The starting design is a nanobody that sits against the DOMON domain of the Arabidopsis thaliana cytochrome b561 and DOMON domain-containing protein At4g12980, mainly through its CDR1 and CDR3 loops.

Target: LKAILHYSYDASNTTLAVVFSAPPSKPGGWIAWAINPKSTGMAGSQALVASKDPSTGVASVTTLNIVSYSSLVPSKLSFDVWDVKAEEAANDGGALRIFAKVKVPADLAASGKVNQVWQVG

Starting nanobody: EVQLVESGGGVVQPGGSLRLSCAASGFIYIILYQYWYRQAAGIERELIARISGSGRTDYVDSVKGRFTISRDNSENTMYLQMNSLRAEDTGLYYCAKYVLSFNRQTGALIWGQGTLVTVSS

Numbering runs sequentially along each chain, not by an antibody scheme. The binder's Tyr33, Tyr35 and Tyr98 gather around target Ser51 to Ser55, while its Ile30, Leu100 and Phe102 meet a hydrophobic surface formed by target Trp30, Leu64 and Leu72. Every structure and outcome here is computed, not measured. Each trial alters the baseline, the best design so far.

## Trial 1: Position 50

Q: Binder Arg50, in CDR2, grazes target Asp53, Ser55 and Thr56. What follows from changing arginine 50 to serine?

A: The variant scores below the baseline and is set aside. It has no reliable pose, though losing a positive charge near Asp53 may be the cost.

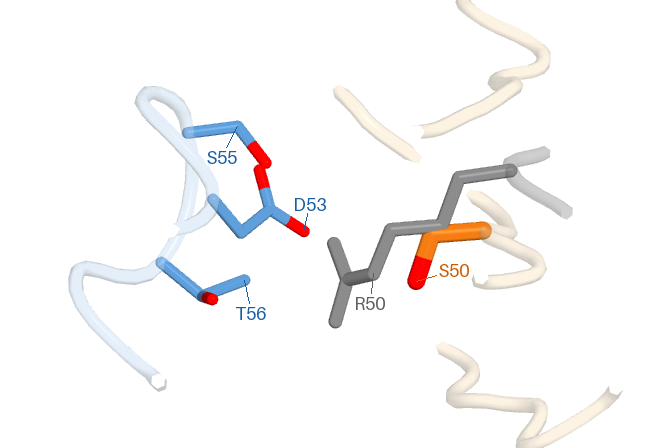
Arginine 50 (old, gray) to serine (new, orange), with target Asp53, Ser55 and Thr56 in blue. The close-ups each come from a single predicted structure, whose polar contacts are dashed; the discussion ignores those that don't recur across predictions.

## Trial 2: Positions 33 and 107

Q: Binder Tyr33 lies along target Ser51 to Pro54 and hydrogen-bonds to Ser51 and Ser60; binder Gly107 brushes target Gly28. What about tyrosine 33 to phenylalanine with glycine 107 to threonine?

A: The pair scores level with the baseline, which stays. The pose is too uncertain to show why losing the tyrosine hydroxyl is tolerated.

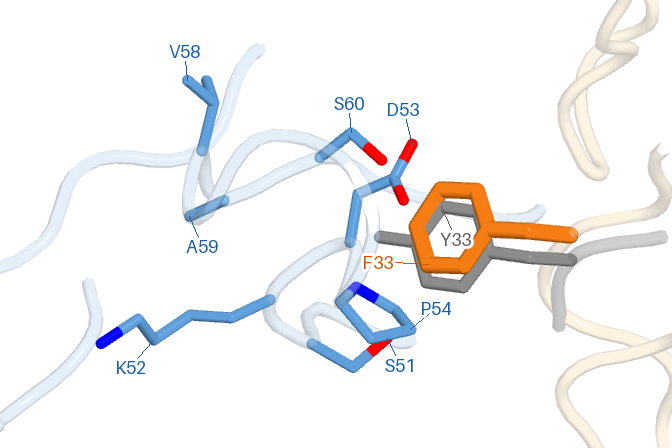
Tyrosine 33 to phenylalanine, beside target Ser51 to Pro54 and Ser60.

## Trial 3: Positions 100 and 105

Q: In CDR3, Leu100 rests on target Trp30, while Gln105 hydrogen-bonds to target Ser25 and touches Gly121. How do leucine 100 to isoleucine and glutamine 105 to arginine fare?

A: They make a far better predicted binder, the new baseline. Ile100 reaches target Val49 as well as Trp30, and Arg105 lies against target Gln119. Binder Phe102 shifts from target Leu72 to Ala32 and Val49. Closer hydrophobic packing may explain the gain, but neither substitution can be credited alone.

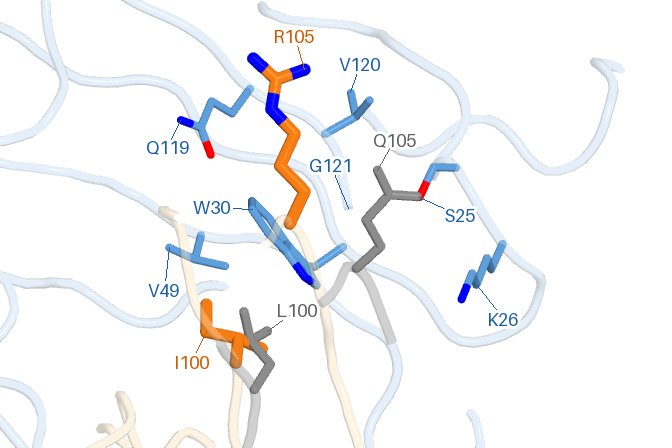
Leucine 100 to isoleucine and glutamine 105 to arginine, near target Trp30, Val49 and Gln119.

## Trial 4: Positions 100 and 105

Q: With binder Ile100 on target Trp30 and Val49, and binder Arg105 on target Gln119, what comes of isoleucine 100 to phenylalanine plus arginine 105 to serine?

A: This design scores far below the baseline and is dropped. With no trustworthy pose, crowding by the ring and loss of arginine's reach are only guesses.

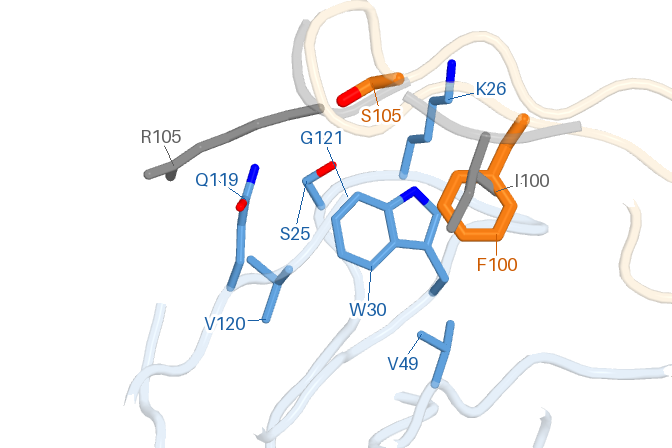
Isoleucine 100 to phenylalanine and arginine 105 to serine, near target Trp30, Val49 and Gln119.

## Trial 5: Position 29

Q: Tyr29 in CDR1 skims target Ser71 and Leu72. Does tyrosine 29 to phenylalanine matter?

A: Predicted binding is about the same, and tyrosine stays. Phenylalanine makes the same faint contacts, suggesting that the hydroxyl contributes little.

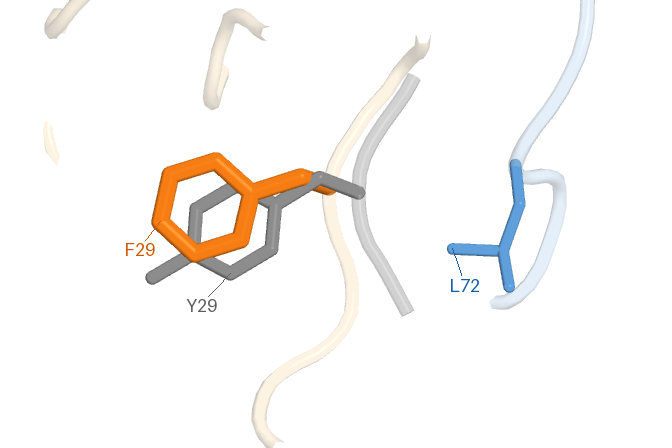
Tyrosine 29 to phenylalanine, beside target Leu72.

## Trial 6: Position 28

Q: Binder Ile28 now only grazes target Ser70 and Leu72. What does isoleucine 28 to glycine do?

A: It scores slightly above the baseline and is carried forward. Glycine lightly touches target Tyr69 and Ser70, which does not explain the gain.

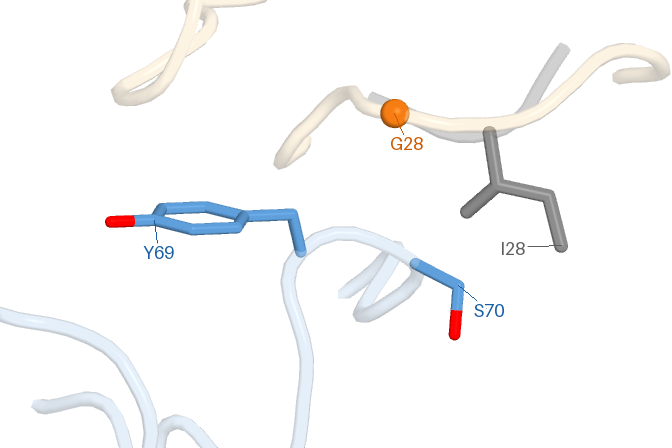
Isoleucine 28 to glycine near target Tyr69 and Ser70, with the old binder laid onto the new pose.

## Trial 7: Position 29

Q: In this baseline, binder Tyr29 presses against target Leu72. How does tyrosine 29 to phenylalanine fare here?

A: It scores level and is not kept. Phe29 forms a backbone hydrogen bond with target Leu72 while binder Ile31 loses one, plausibly an even trade.

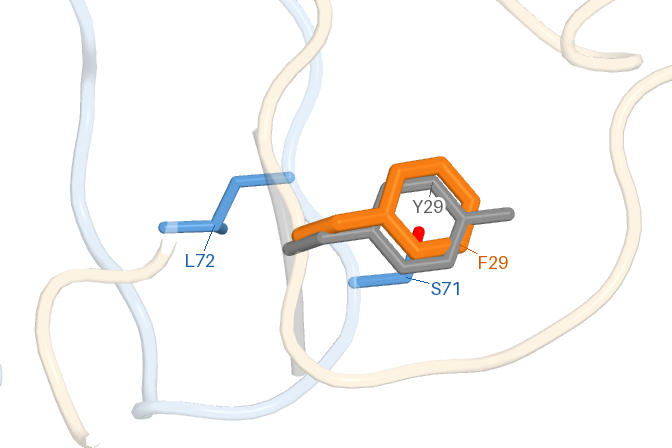
Tyrosine 29 to phenylalanine, beside target Ser71 and Leu72.

## Trial 8: Position 107

Q: Gly107 in CDR3 has only marginal contact with target Trp30. What is the effect of glycine 107 to serine?

A: The result is a better predicted binder and becomes the baseline. Ser107 hydrogen-bonds through its backbone to target Lys26 and through its side chain to the backbone of target Gly28. The small hydroxyl probably helps pin CDR3 to this target loop.

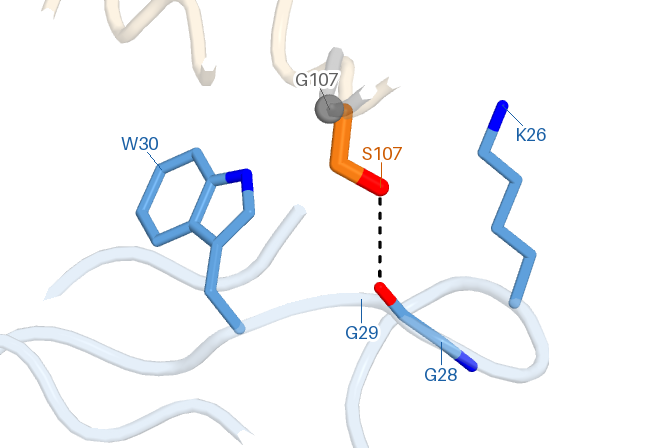
Glycine 107 to serine, with target Lys26, Gly28, Gly29 and Trp30.

## Trial 9: Positions 30 and 100

Q: Binder Ile30 sits on target Leu64 and Leu72, and binder Ile100 on target Trp30. What happens with isoleucine 30 to valine and isoleucine 100 to valine?

A: The design scores about even, so the baseline stands. Both valines retain those contacts, and Val30 adds target Pro74. Smaller branched side chains apparently suffice.

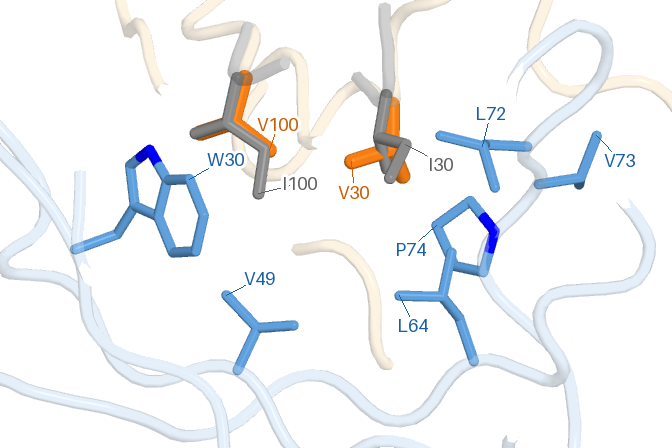
Isoleucines 30 and 100 to valine, near target Trp30, Leu64, Leu72 and Pro74.

## Trial 10: Position 102

Q: Binder Phe102 nestles among target Trp30, Met42, Val49, Leu64, Ile66, Tyr69 and Gln119, its backbone hydrogen-bonded to Gln119. How does phenylalanine 102 to leucine compare?

A: It is a comparable predicted binder, and phenylalanine remains. Leucine keeps Trp30, Ile66, Tyr69 and the hydrogen bond, so this pocket seems not to require an aromatic ring.

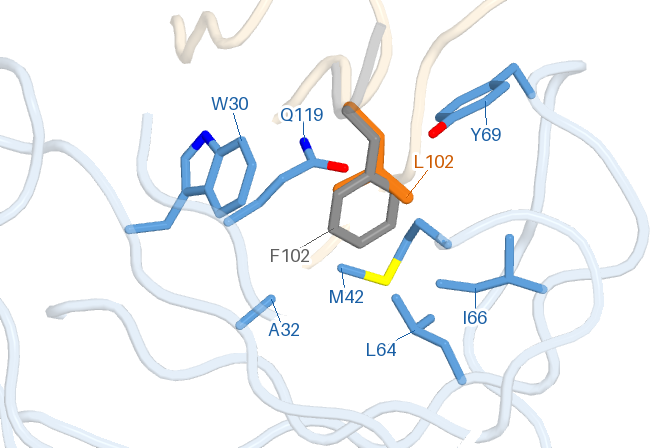
Phenylalanine 102 to leucine, among target Trp30, Ile66, Tyr69 and Gln119.

## Trial 11: Position 101

Q: Binder Ser101 hardly reaches target Trp30. What about serine 101 to valine?

A: This poorer predicted binder is discarded. Valine touches Trp30 just as faintly, so its own contacts give no explanation. Its branching might disturb the loop, as neighbouring Phe102 loses target Gln119, but that is speculative.

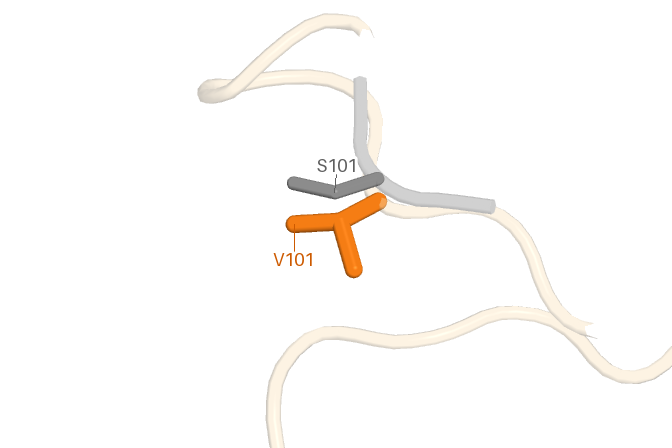
Serine 101 to valine, with no target residue close enough to draw.

## Trial 12: Positions 28 and 102

Q: Binder Gly28 skirts target Tyr69 to Ser71, and binder Phe102 fills the pocket beside target Trp30. What do glycine 28 to valine and phenylalanine 102 to glutamine bring?

A: Together they score below the baseline and are dropped. Val28 lies against target Ser70 to Leu72, while Gln102 gives up the pocket contacts for target Leu72 alone. A polar amide probably suits that oily hollow poorly, although valine may share the blame.

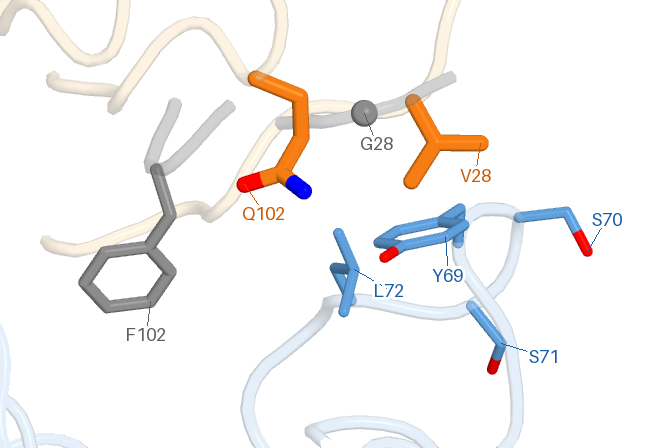
Glycine 28 to valine and phenylalanine 102 to glutamine near target Tyr69 to Leu72, with the old binder laid onto the new pose.

## Trial 13: Positions 28 and 29

Q: Binder Gly28 brushes target Tyr69 to Ser71, and binder Tyr29 pairs its backbone with target Leu72. How do glycine 28 to threonine and tyrosine 29 to phenylalanine score?

A: Level with the baseline, which is retained. Thr28 stays peripheral, while the Phe29 backbone keeps its hydrogen bond and adds one to target Ser71. Reliance on backbone contacts may explain the tolerance.

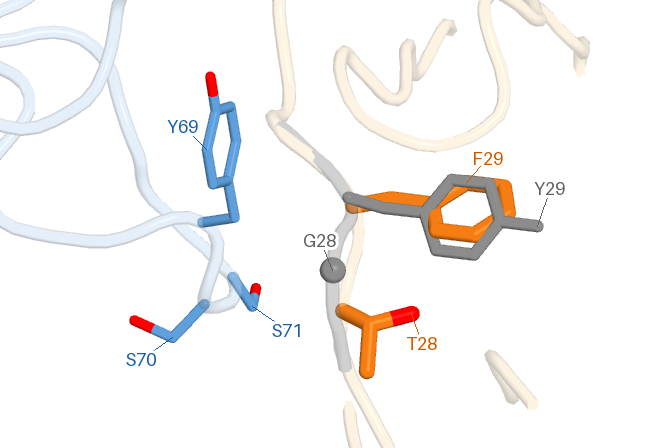
Glycine 28 to threonine and tyrosine 29 to phenylalanine, beside target Tyr69 to Ser71.

## Trial 14: Position 105

Q: Binder Arg105 leans on target Gln119. Does arginine 105 to lysine make a difference?

A: Predicted binding hardly moves, and arginine stays. Lysine also reaches Gln119, so either long, positive side chain appears to serve.

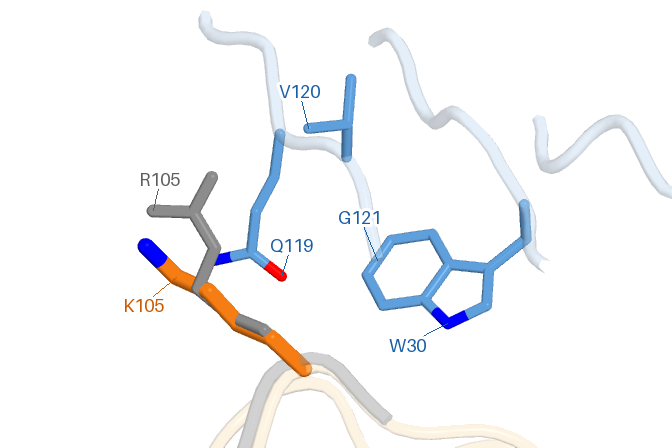
Arginine 105 to lysine, near target Trp30 and Gln119 to Gly121.

## Trial 15: Positions 28 and 106

Q: Binder Gly28 grazes target Tyr69 to Ser71, and the backbone of binder Thr106 hydrogen-bonds to target Trp30. What of glycine 28 to threonine with threonine 106 to serine?

A: The pair scores on a par with the baseline and is not adopted. Both positions keep their contacts, suggesting that the methyl group of Thr106 is dispensable.

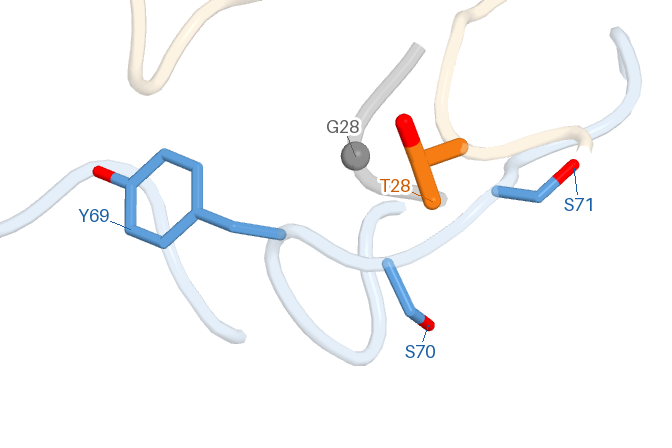
Glycine 28 to threonine, beside target Tyr69 to Ser71.

## Trial 16: Positions 30 and 103

Q: Binder Ile30 contacts target Leu64 and Leu72, and binder Asn103 rests on target Tyr69. What follows from isoleucine 30 to valine and asparagine 103 to arginine?

A: A slightly better predicted binder results and becomes the baseline. Both positions keep their partners, while binder Phe102 adds target Leu72 and binder Arg50 adds target Thr56. Arginine's charge may favor the Tyr69 ring, but its effect is not isolated.

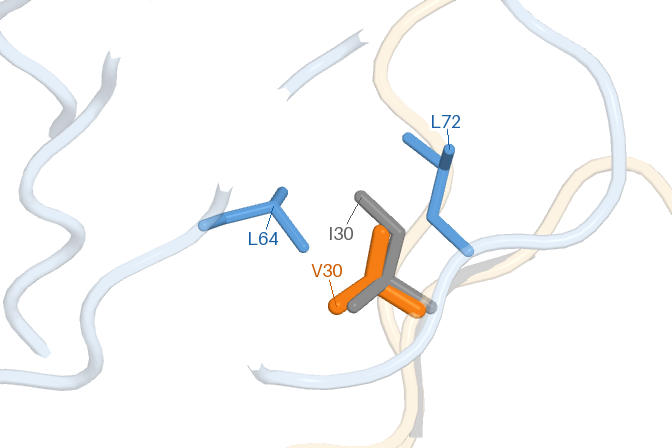
Isoleucine 30 to valine, against target Leu64 and Leu72.

## Trial 17: Positions 100 and 106

Q: Target Trp30 meets the side chain of binder Ile100 and hydrogen-bonds to the backbone of binder Thr106. How do isoleucine 100 to phenylalanine and threonine 106 to valine fare?

A: They score far below the baseline and are rejected. Phe100 touches target Trp30 and Val49, but Val106 loses the hydrogen bond, and binder Tyr29 loses its own with target Leu72. The bulky ring may displace the loops: it appears in both large losses, though never alone.

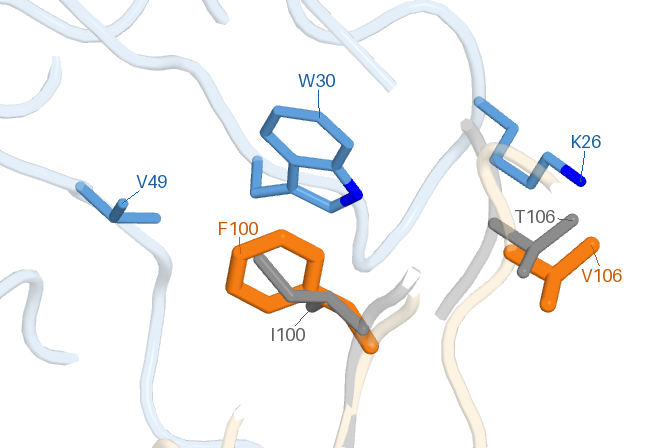
Isoleucine 100 to phenylalanine and threonine 106 to valine, near target Lys26, Trp30 and Val49.

## What the predictions favor

The best design comes from trial 16 and carries Gly28, Val30, Ile100, Arg103, Arg105 and Ser107. It is a far better predicted binder than the start, with an interface modelled at moderate confidence.

Final nanobody: EVQLVESGGGVVQPGGSLRLSCAASGFGYVILYQYWYRQAAGIERELIARISGSGRTDYVDSVKGRFTISRDNSENTMYLQMNSLRAEDTGLYYCAKYVISFRRRTSALIWGQGTLVTVSS

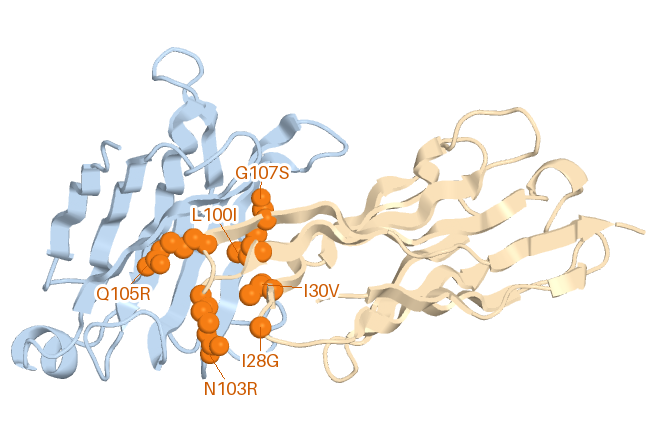
The final complex, with the target pale blue, the binder pale orange and side chains that differ from the start as orange spheres.

On the target's hydrophobic surface, spanning Trp30, Val49, Leu64, Ile66 and Leu72, the predictions favor isoleucine or valine at binder positions 30 and 100, and phenylalanine or leucine at 102. Nearby they favor serine at 107 to bond with the target backbone, and accept arginine at 103 and arginine or lysine at 105.

At the polar patch, binder Arg50 forms a salt bridge with target Asp53, Tyr35 hydrogen-bonds to the same residue, and the binder's aromatic residues 33 and 98 cover target Pro54. Binder position 28 takes glycine or threonine, and 29 tyrosine or phenylalanine.

The predictions disfavor serine at binder position 50 and valine at 101. On the less certain evidence of paired substitutions, they also warn against phenylalanine at 100 and glutamine at 102.